# Antibody replacements against an archaeal AsnC/Lrp protein

The target was an archaeal transcription regulator, an AsnC/Lrp ligand binding domain-containing protein.

Target sequence: MVIGVTMINVLPGYEKAAYRELKNIEGIKDVYHVFGEYDFVVIIDVKDLSILNAVVDRIRESETVTATQTIIGAEL

Starting antibody Fv, numbered sequentially along each chain: VH: QITLKESGPTLVKPTQTLTLTCTVSGFSVKNAIINWIRQPPGKALEWLGVIVTGDIPDYNAAFMSRLTITKDNSKNQVVLTMNNMDPVDTATYYCARVRKNRYGELEVYWGQGTLVTVSS VL: DIQMTQSPSSLSASVGDRVTITCKASQDISYLLAWYQQKPGKAPKLLIYDASTRATGVPDRFSGSGYGTDFTFTISSLQPEDIATYFCQQYEDLPWTFGQGTKLEIK

The predicted pose of the binder on its target:
Amino acid sequence: MVIGVTMINVLPGYEKAAYRELKNIEGIKDVYHVFGEYDFVVIIDVKDLSILNAVVDRIRESETVTATQTIIGAEL
Amino acid sequence: QITLKESGPTLVKPTQTLTLTCTVSGFSVKNAIINWIRQPPGKALEWLGVIVTGDIPDYNAAFMSRLTITKDNSKNQVVLTMNNMDPVDTATYYCARVRKNRYGELEVYWGQGTLVTVSS
Amino acid sequence: DIQMTQSPSSLSASVGDRVTITCKASQDISYLLAWYQQKPGKAPKLLIYDASTRATGVPDRFSGSGYGTDFTFTISSLQPEDIATYFCQQYEDLPWTFGQGTKLEIK
């Protein structure tokens, strides 16, 4: 299992539409609307890194999304 | 060149279901933000809903009980279905794309609109 | 729902005049307001977004200002081609809502 944390910015005024979009992407475990430099933080929980990359690519394909930054969890 | 065009019936009877199709050209509807907005004659625009990537709609609560927005990526189309039409639903119906270009500038592309009259 | 109250509902002015239209939101919408131009039989055209940013290709005579609840749209020197209805839209919250419009005519 691979854990990713993706920080997301969206078009102003489209936060509610983007939230609904993010909640329905398979592989996203949690969606948090946050204050600060980003609009959302999502937790991605998937089988392997190739699936993680596919989820991030899906997020980036949306015209509601203007920026992403992903941190990948390491096993201890 | 980016275009959107609404098509469907111009006259429906009360209680009938309206189906309008927004056909887009110059871009793929797959990842696009497509809004539906209507304008009753002489009145303000009313936002009906939006469909985004992953075919996720979001509806104005005032219409959501009778409104469906779907996307057909293979035909490059977005479809609006509105049940139980009433004369107060007479309006010009628009679809509109909202995006940010590579320079960060907001762009909104509107269809030409289609007048739908609801009368006996 | 956020109500947008626009004034005046109609306006007559001469070519070269400065024209001012206002919108008031029923609650704080920060800068999340757009202004549109709509000519008879045509779809709306975006002029201003984020309260004060001109859309691509919009002439410098069009401007907007405001924050919070009170917003102003200005045409600095009216041209004959500016005959249209102008309206505001908020996009802070769903449903997106619109002012009722200001019909601008040339004297």

Every complex was modeled and every binding outcome predicted from those models, so nothing here was measured.

## Heavy-chain V52N and I56L

The mutant carrying heavy-chain V52N and I56L ranked far lower than the start, which remained the running best. V52 had rested against target E21 and T64, and I56 against target R20, E21 and N24. The mutant could not be placed reliably, so its contacts were unknown. Burying a polar asparagine in place of valine may have been costly.

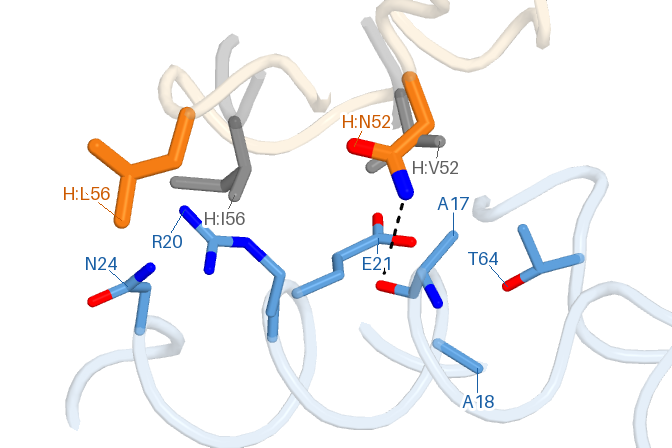
Heavy-chain V52N and I56L, with old side chains gray, new ones orange, and target residues including R20, E21 and T64 blue. Dashes in these pictures mark polar contacts in a single prediction; the text follows the consensus of the predictions, so the two can differ.

## Heavy-chain I56V and R97Q

Heavy-chain I56V with R97Q left the ranking essentially unchanged, and the start was retained. The shorter V56 packed against only target R20, adding a backbone hydrogen bond to it. Q97 lost arginine's salt bridge to target E63, and heavy-chain R99 lost its own, suggesting that these charge pairs were dispensable or their loss was offset.

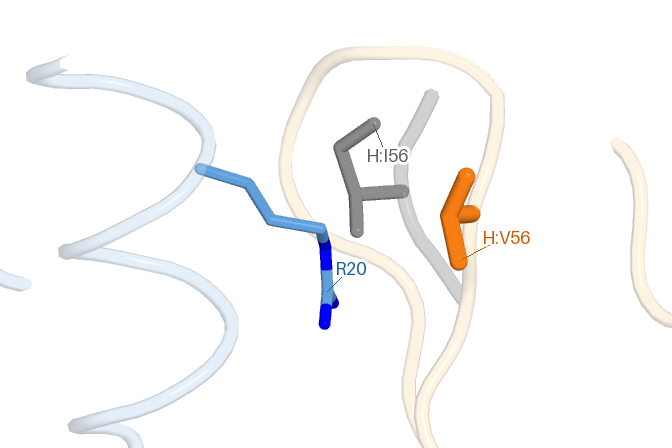
Heavy-chain I56V beside target R20, with the old binder overlaid on the new pose.

## Heavy-chain T53A and I56V

Together, heavy-chain T53A and I56V were predicted to strengthen binding greatly, and this mutant became the running best. In CDR-H2, T53 had hydrogen-bonded to target E21 and S62, whereas alanine simply nestled against both. V56 traded target N24 for A17, and heavy-chain P57 gained a backbone hydrogen bond to target R20. Smaller side chains may have let the loop settle better, though neither replacement was tested alone.

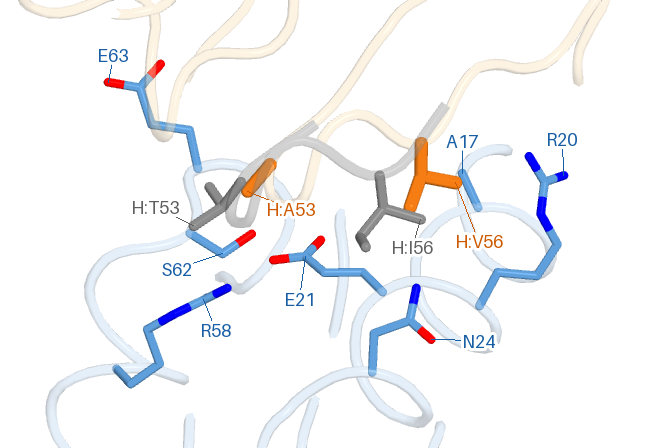
Heavy-chain T53A and I56V among target A17, R20, E21, N24 and S62.

## Heavy-chain A53K and P57L

With heavy-chain A53K and P57L, the mutant ranked lower than the running best and was set aside. L57 preserved the backbone bond to target R20. Lysine kept alanine's contacts and reached target E61, but brought its positive charge near target R58. Repulsion there was a plausible cause.

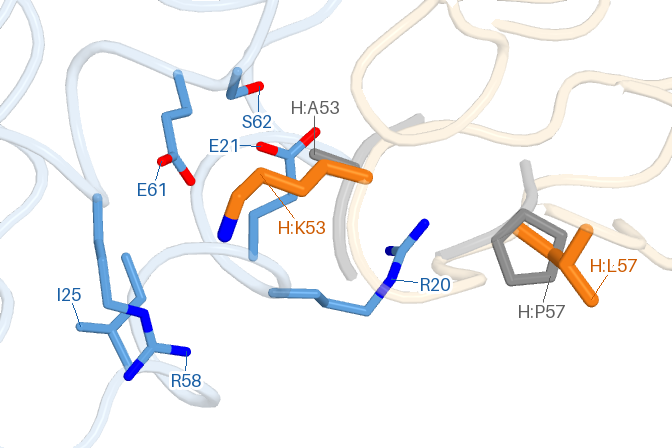
Heavy-chain A53K and P57L with target R20, E21, R58, E61 and S62.

## Heavy-chain I33L and light-chain D93S

Pairing heavy-chain I33L with light-chain D93S was predicted to weaken binding, so neither was kept. I33, in CDR-H1, had fitted against target Y14, E63 and T64, and leucine lost the E63 contact. Light-chain position 93 only grazed target G13 either way. Leucine branches farther from the backbone than isoleucine, a shape that may have suited this spot less well.

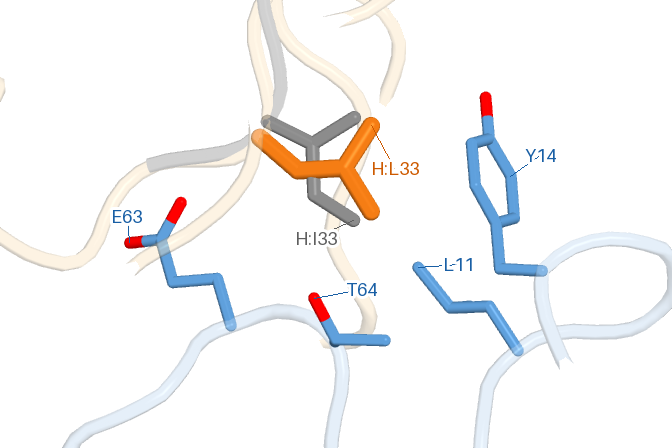
Heavy-chain I33L beside target L11, Y14, E63 and T64.

## Heavy-chain I33E and light-chain E92F

Heavy-chain I33E plus light-chain E92F ranked much lower and was dropped. No dependable complex emerged. E92 had merely skirted target P12 and G13, while I33 had been well packed. Glutamate at position 33 would put a negative charge beside target E63 and remove hydrophobic surface from target Y14, making it the likelier cause.

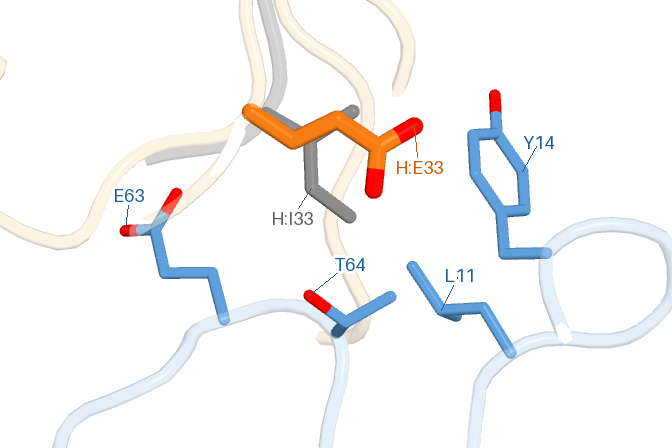
Heavy-chain I33E with target L11, Y14, E63 and T64.

## Heavy-chain V56I and D58E

The mutant with heavy-chain V56I and D58E ranked higher and took over as the running best. The restored isoleucine met target A17, R20 and E21, just as valine had. Heavy-chain position 58 stayed peripheral, brushing target K16 and A17 instead of K16 and R20. Such similar contacts did not explain the gain.

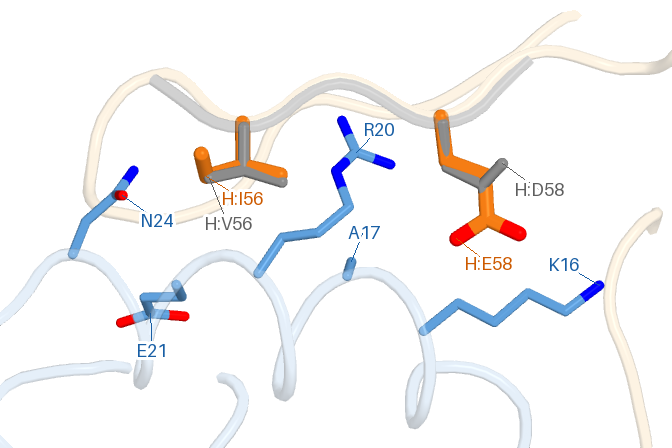
Heavy-chain V56I and D58E near target K16, A17, R20 and E21.

## Heavy-chain N31K and V98I

Heavy-chain N31K and V98I were predicted to weaken binding sharply and were not carried forward. K31 retained asparagine's contact with target E61 and its backbone bond to target E63. In CDR-H3, I98 lost valine's close fit against target Y14, perhaps because it was too bulky. Heavy-chain E58 gained salt bridges to target K16 and R20, so extra charge pairs did not guarantee a higher rank.

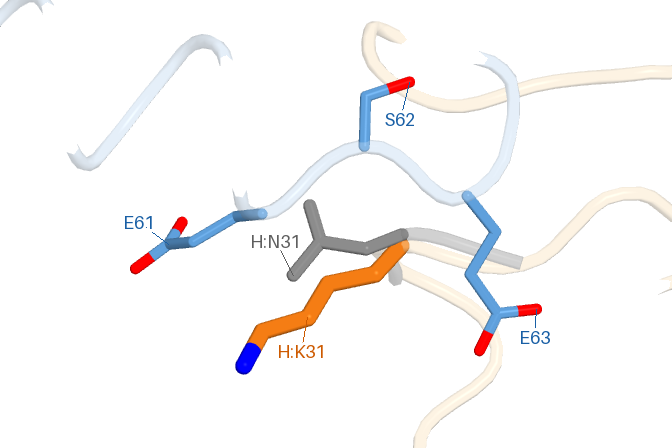
Heavy-chain N31K alongside target E61, S62 and E63.

## Heavy-chain N35L and light-chain Y91I

Combining heavy-chain N35L with light-chain Y91I made little difference to the ranking, and the running best stood. Leucine could not make asparagine's hydrogen bond to target Y14, while light-chain position 91 stayed at the fringe of target P12 and G13. New packing by heavy-chain I56 and E58 on the target helix may have balanced the losses around Y14.

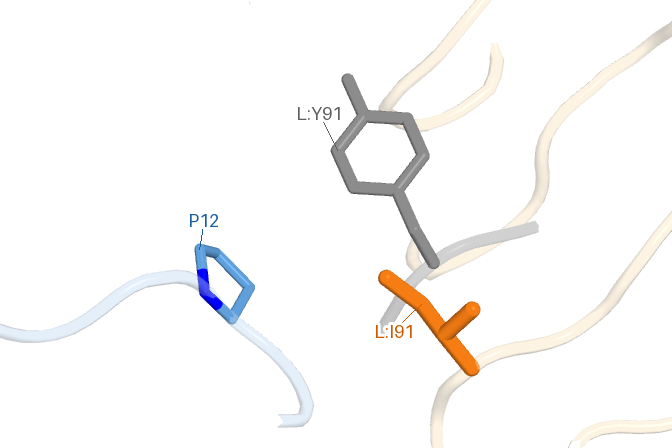
Light-chain Y91I next to target P12.

## Heavy-chain P57T and light-chain D93N

Heavy-chain P57T with light-chain D93N was predicted to strengthen binding, and both entered the running best. Their own contacts did not change: T57 kept the backbone bond to target R20, and N93 still skimmed target G13. Elsewhere, heavy-chain V52 gained packing against target E21, and heavy-chain V98 against target L11. Removing a rigid proline or a negative charge may have helped indirectly.

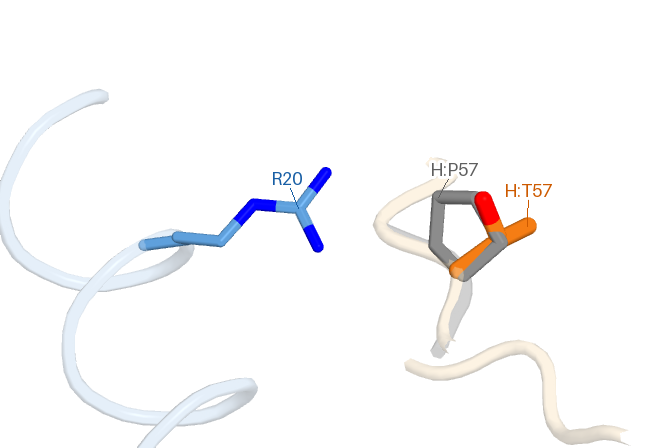
Heavy-chain P57T beside target R20.

## Heavy-chain N31G and I56P

Introducing heavy-chain N31G and I56P sent the ranking far lower, and the mutant was discarded. Glycine kept the backbone bond to target E63 but had no side chain to lay against target E61. Proline held target R20 and E21 but lost A17. Both replacements also alter backbone flexibility, which could have disturbed their loops.

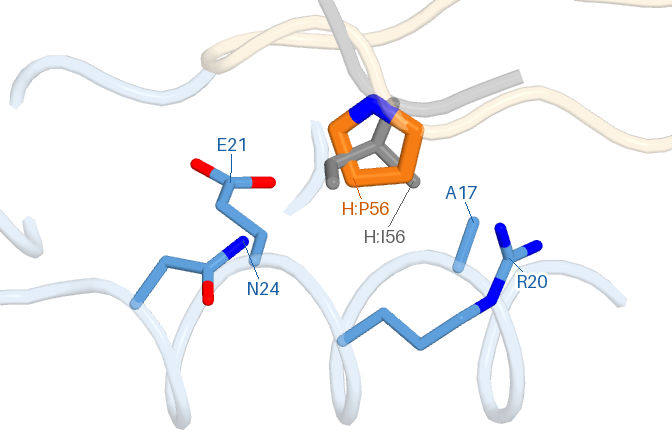
Heavy-chain I56P with target A17, R20, E21 and N24.

## Heavy-chain V52N and K100Y

For heavy-chain V52N with K100Y, predicted binding was far weaker, leaving the running best in place. V52 had contacted target E21 and T64, and K100 had lain against target L11 and T66. As with the earlier V52N mutant, no reliable arrangement was found. That repetition cast suspicion on asparagine without clearing tyrosine.

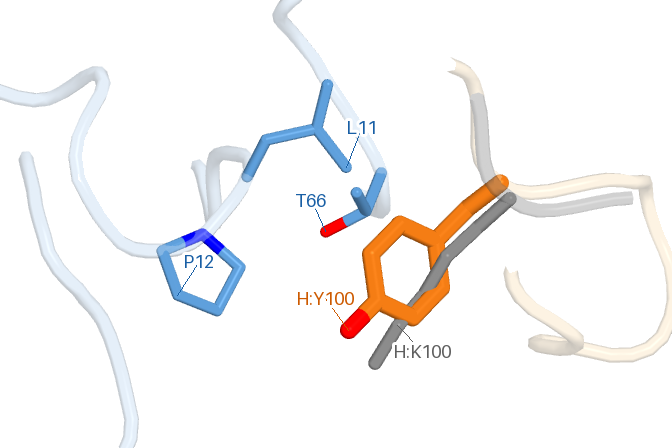
Heavy-chain K100Y near target L11, P12 and T66.

## Heavy-chain E58T and R99G

The heavy-chain E58T and R99G mutant ranked far lower and was not kept. T58 hydrogen-bonded to target R20, where glutamate had made only glancing contacts nearby, and G99 gave up the salt bridge to target E63. Earlier mutants had lost that bridge without falling, so a looser CDR-H3, or lost packing at target L11, G13 and A17, may have mattered more.

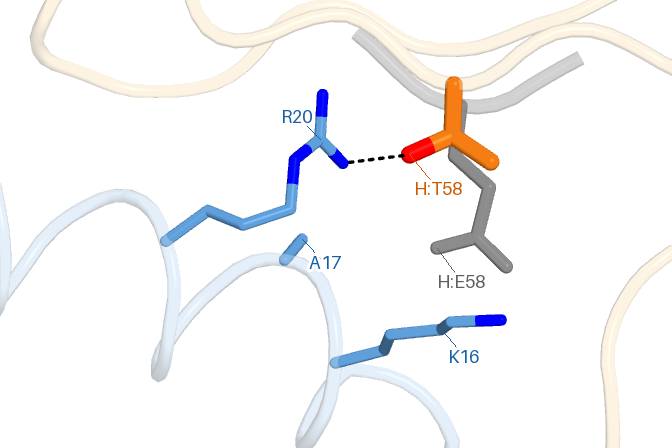
Heavy-chain E58T beside target K16, A17 and R20.

## Heavy-chain I33V and I56V

Heavy-chain I33V and I56V ranked about level with the running best and did not displace it. V33 kept all of isoleucine's partners and added target L11, while V56 still met target A17, R20 and E21. Valine shares isoleucine's branching next to the backbone, which probably preserved the fit.

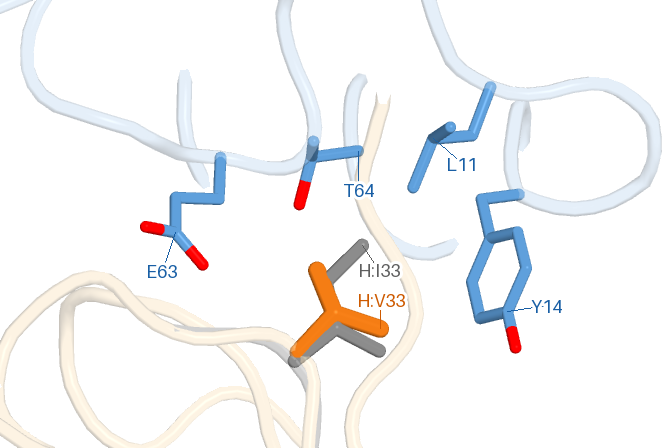
Heavy-chain I33V among target L11, Y14, E63 and T64.

## Heavy-chain A53S and I56V

With heavy-chain A53S and I56V, predicted binding hardly moved, and neither was adopted. Alanine had by now been only lightly touching target E21 and S62, whereas serine hydrogen-bonded to target E21 and R58. V56 kept isoleucine's contacts. The new bonds may only have repaid the cost of stripping water from the polar groups.

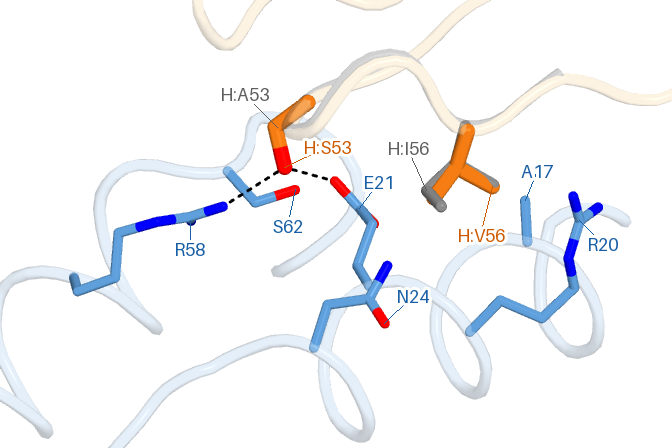
Heavy-chain A53S and I56V with target A17, R20, E21, R58 and S62.

## The overall best design

The best design carried heavy-chain T53A, P57T and D58E with light-chain D93N. It ranked far higher than the start, and its interface was modeled with confidence.

Final sequence: VH: QITLKESGPTLVKPTQTLTLTCTVSGFSVKNAIINWIRQPPGKALEWLGVIVAGDITEYNAAFMSRLTITKDNSKNQVVLTMNNMDPVDTATYYCARVRKNRYGELEVYWGQGTLVTVSS VL: DIQMTQSPSSLSASVGDRVTITCKASQDISYLLAWYQQKPGKAPKLLIYDASTRATGVPDRFSGSGYGTDFTFTISSLQPEDIATYFCQQYENLPWTFGQGTKLEIK

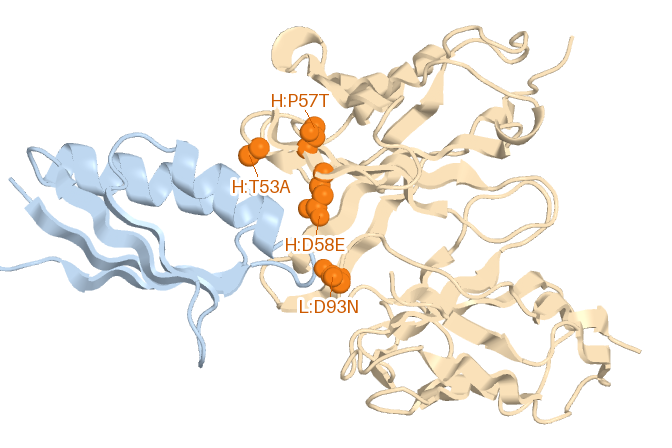
The whole final complex, with the target pale blue, the binder pale orange, and side chains that differ from the start as orange spheres.

## What this target wanted from a binder

The predictions favored hydrophobic packing around target Y14, supplied by heavy-chain I33, V50 and V98 and light-chain L94. Heavy-chain V52 and I56 covered target T64 and the helix bearing A17, R20 and E21. Backbone hydrogen bonds joined heavy-chain N31 to target E63 and heavy-chain T57 to target R20. Heavy-chain R97 and R99 paired with target E63, although salt bridges were a poor guide to rank.

On the heavy chain, the favored side chains were isoleucine or valine at 33 and 56, valine at 52, and a small alanine or serine at 53. Heavy-chain T57 and E58 and light-chain N93 accompanied further gains.

Lower-ranking mutants argued against heavy-chain asparagine at 52, leucine or glutamate at 33, lysine at 31 or 53, isoleucine at 98, tyrosine at 100, proline at 56, and glycine at 31 or 99. Because replacements always came in pairs, each single-position preference remained an inference.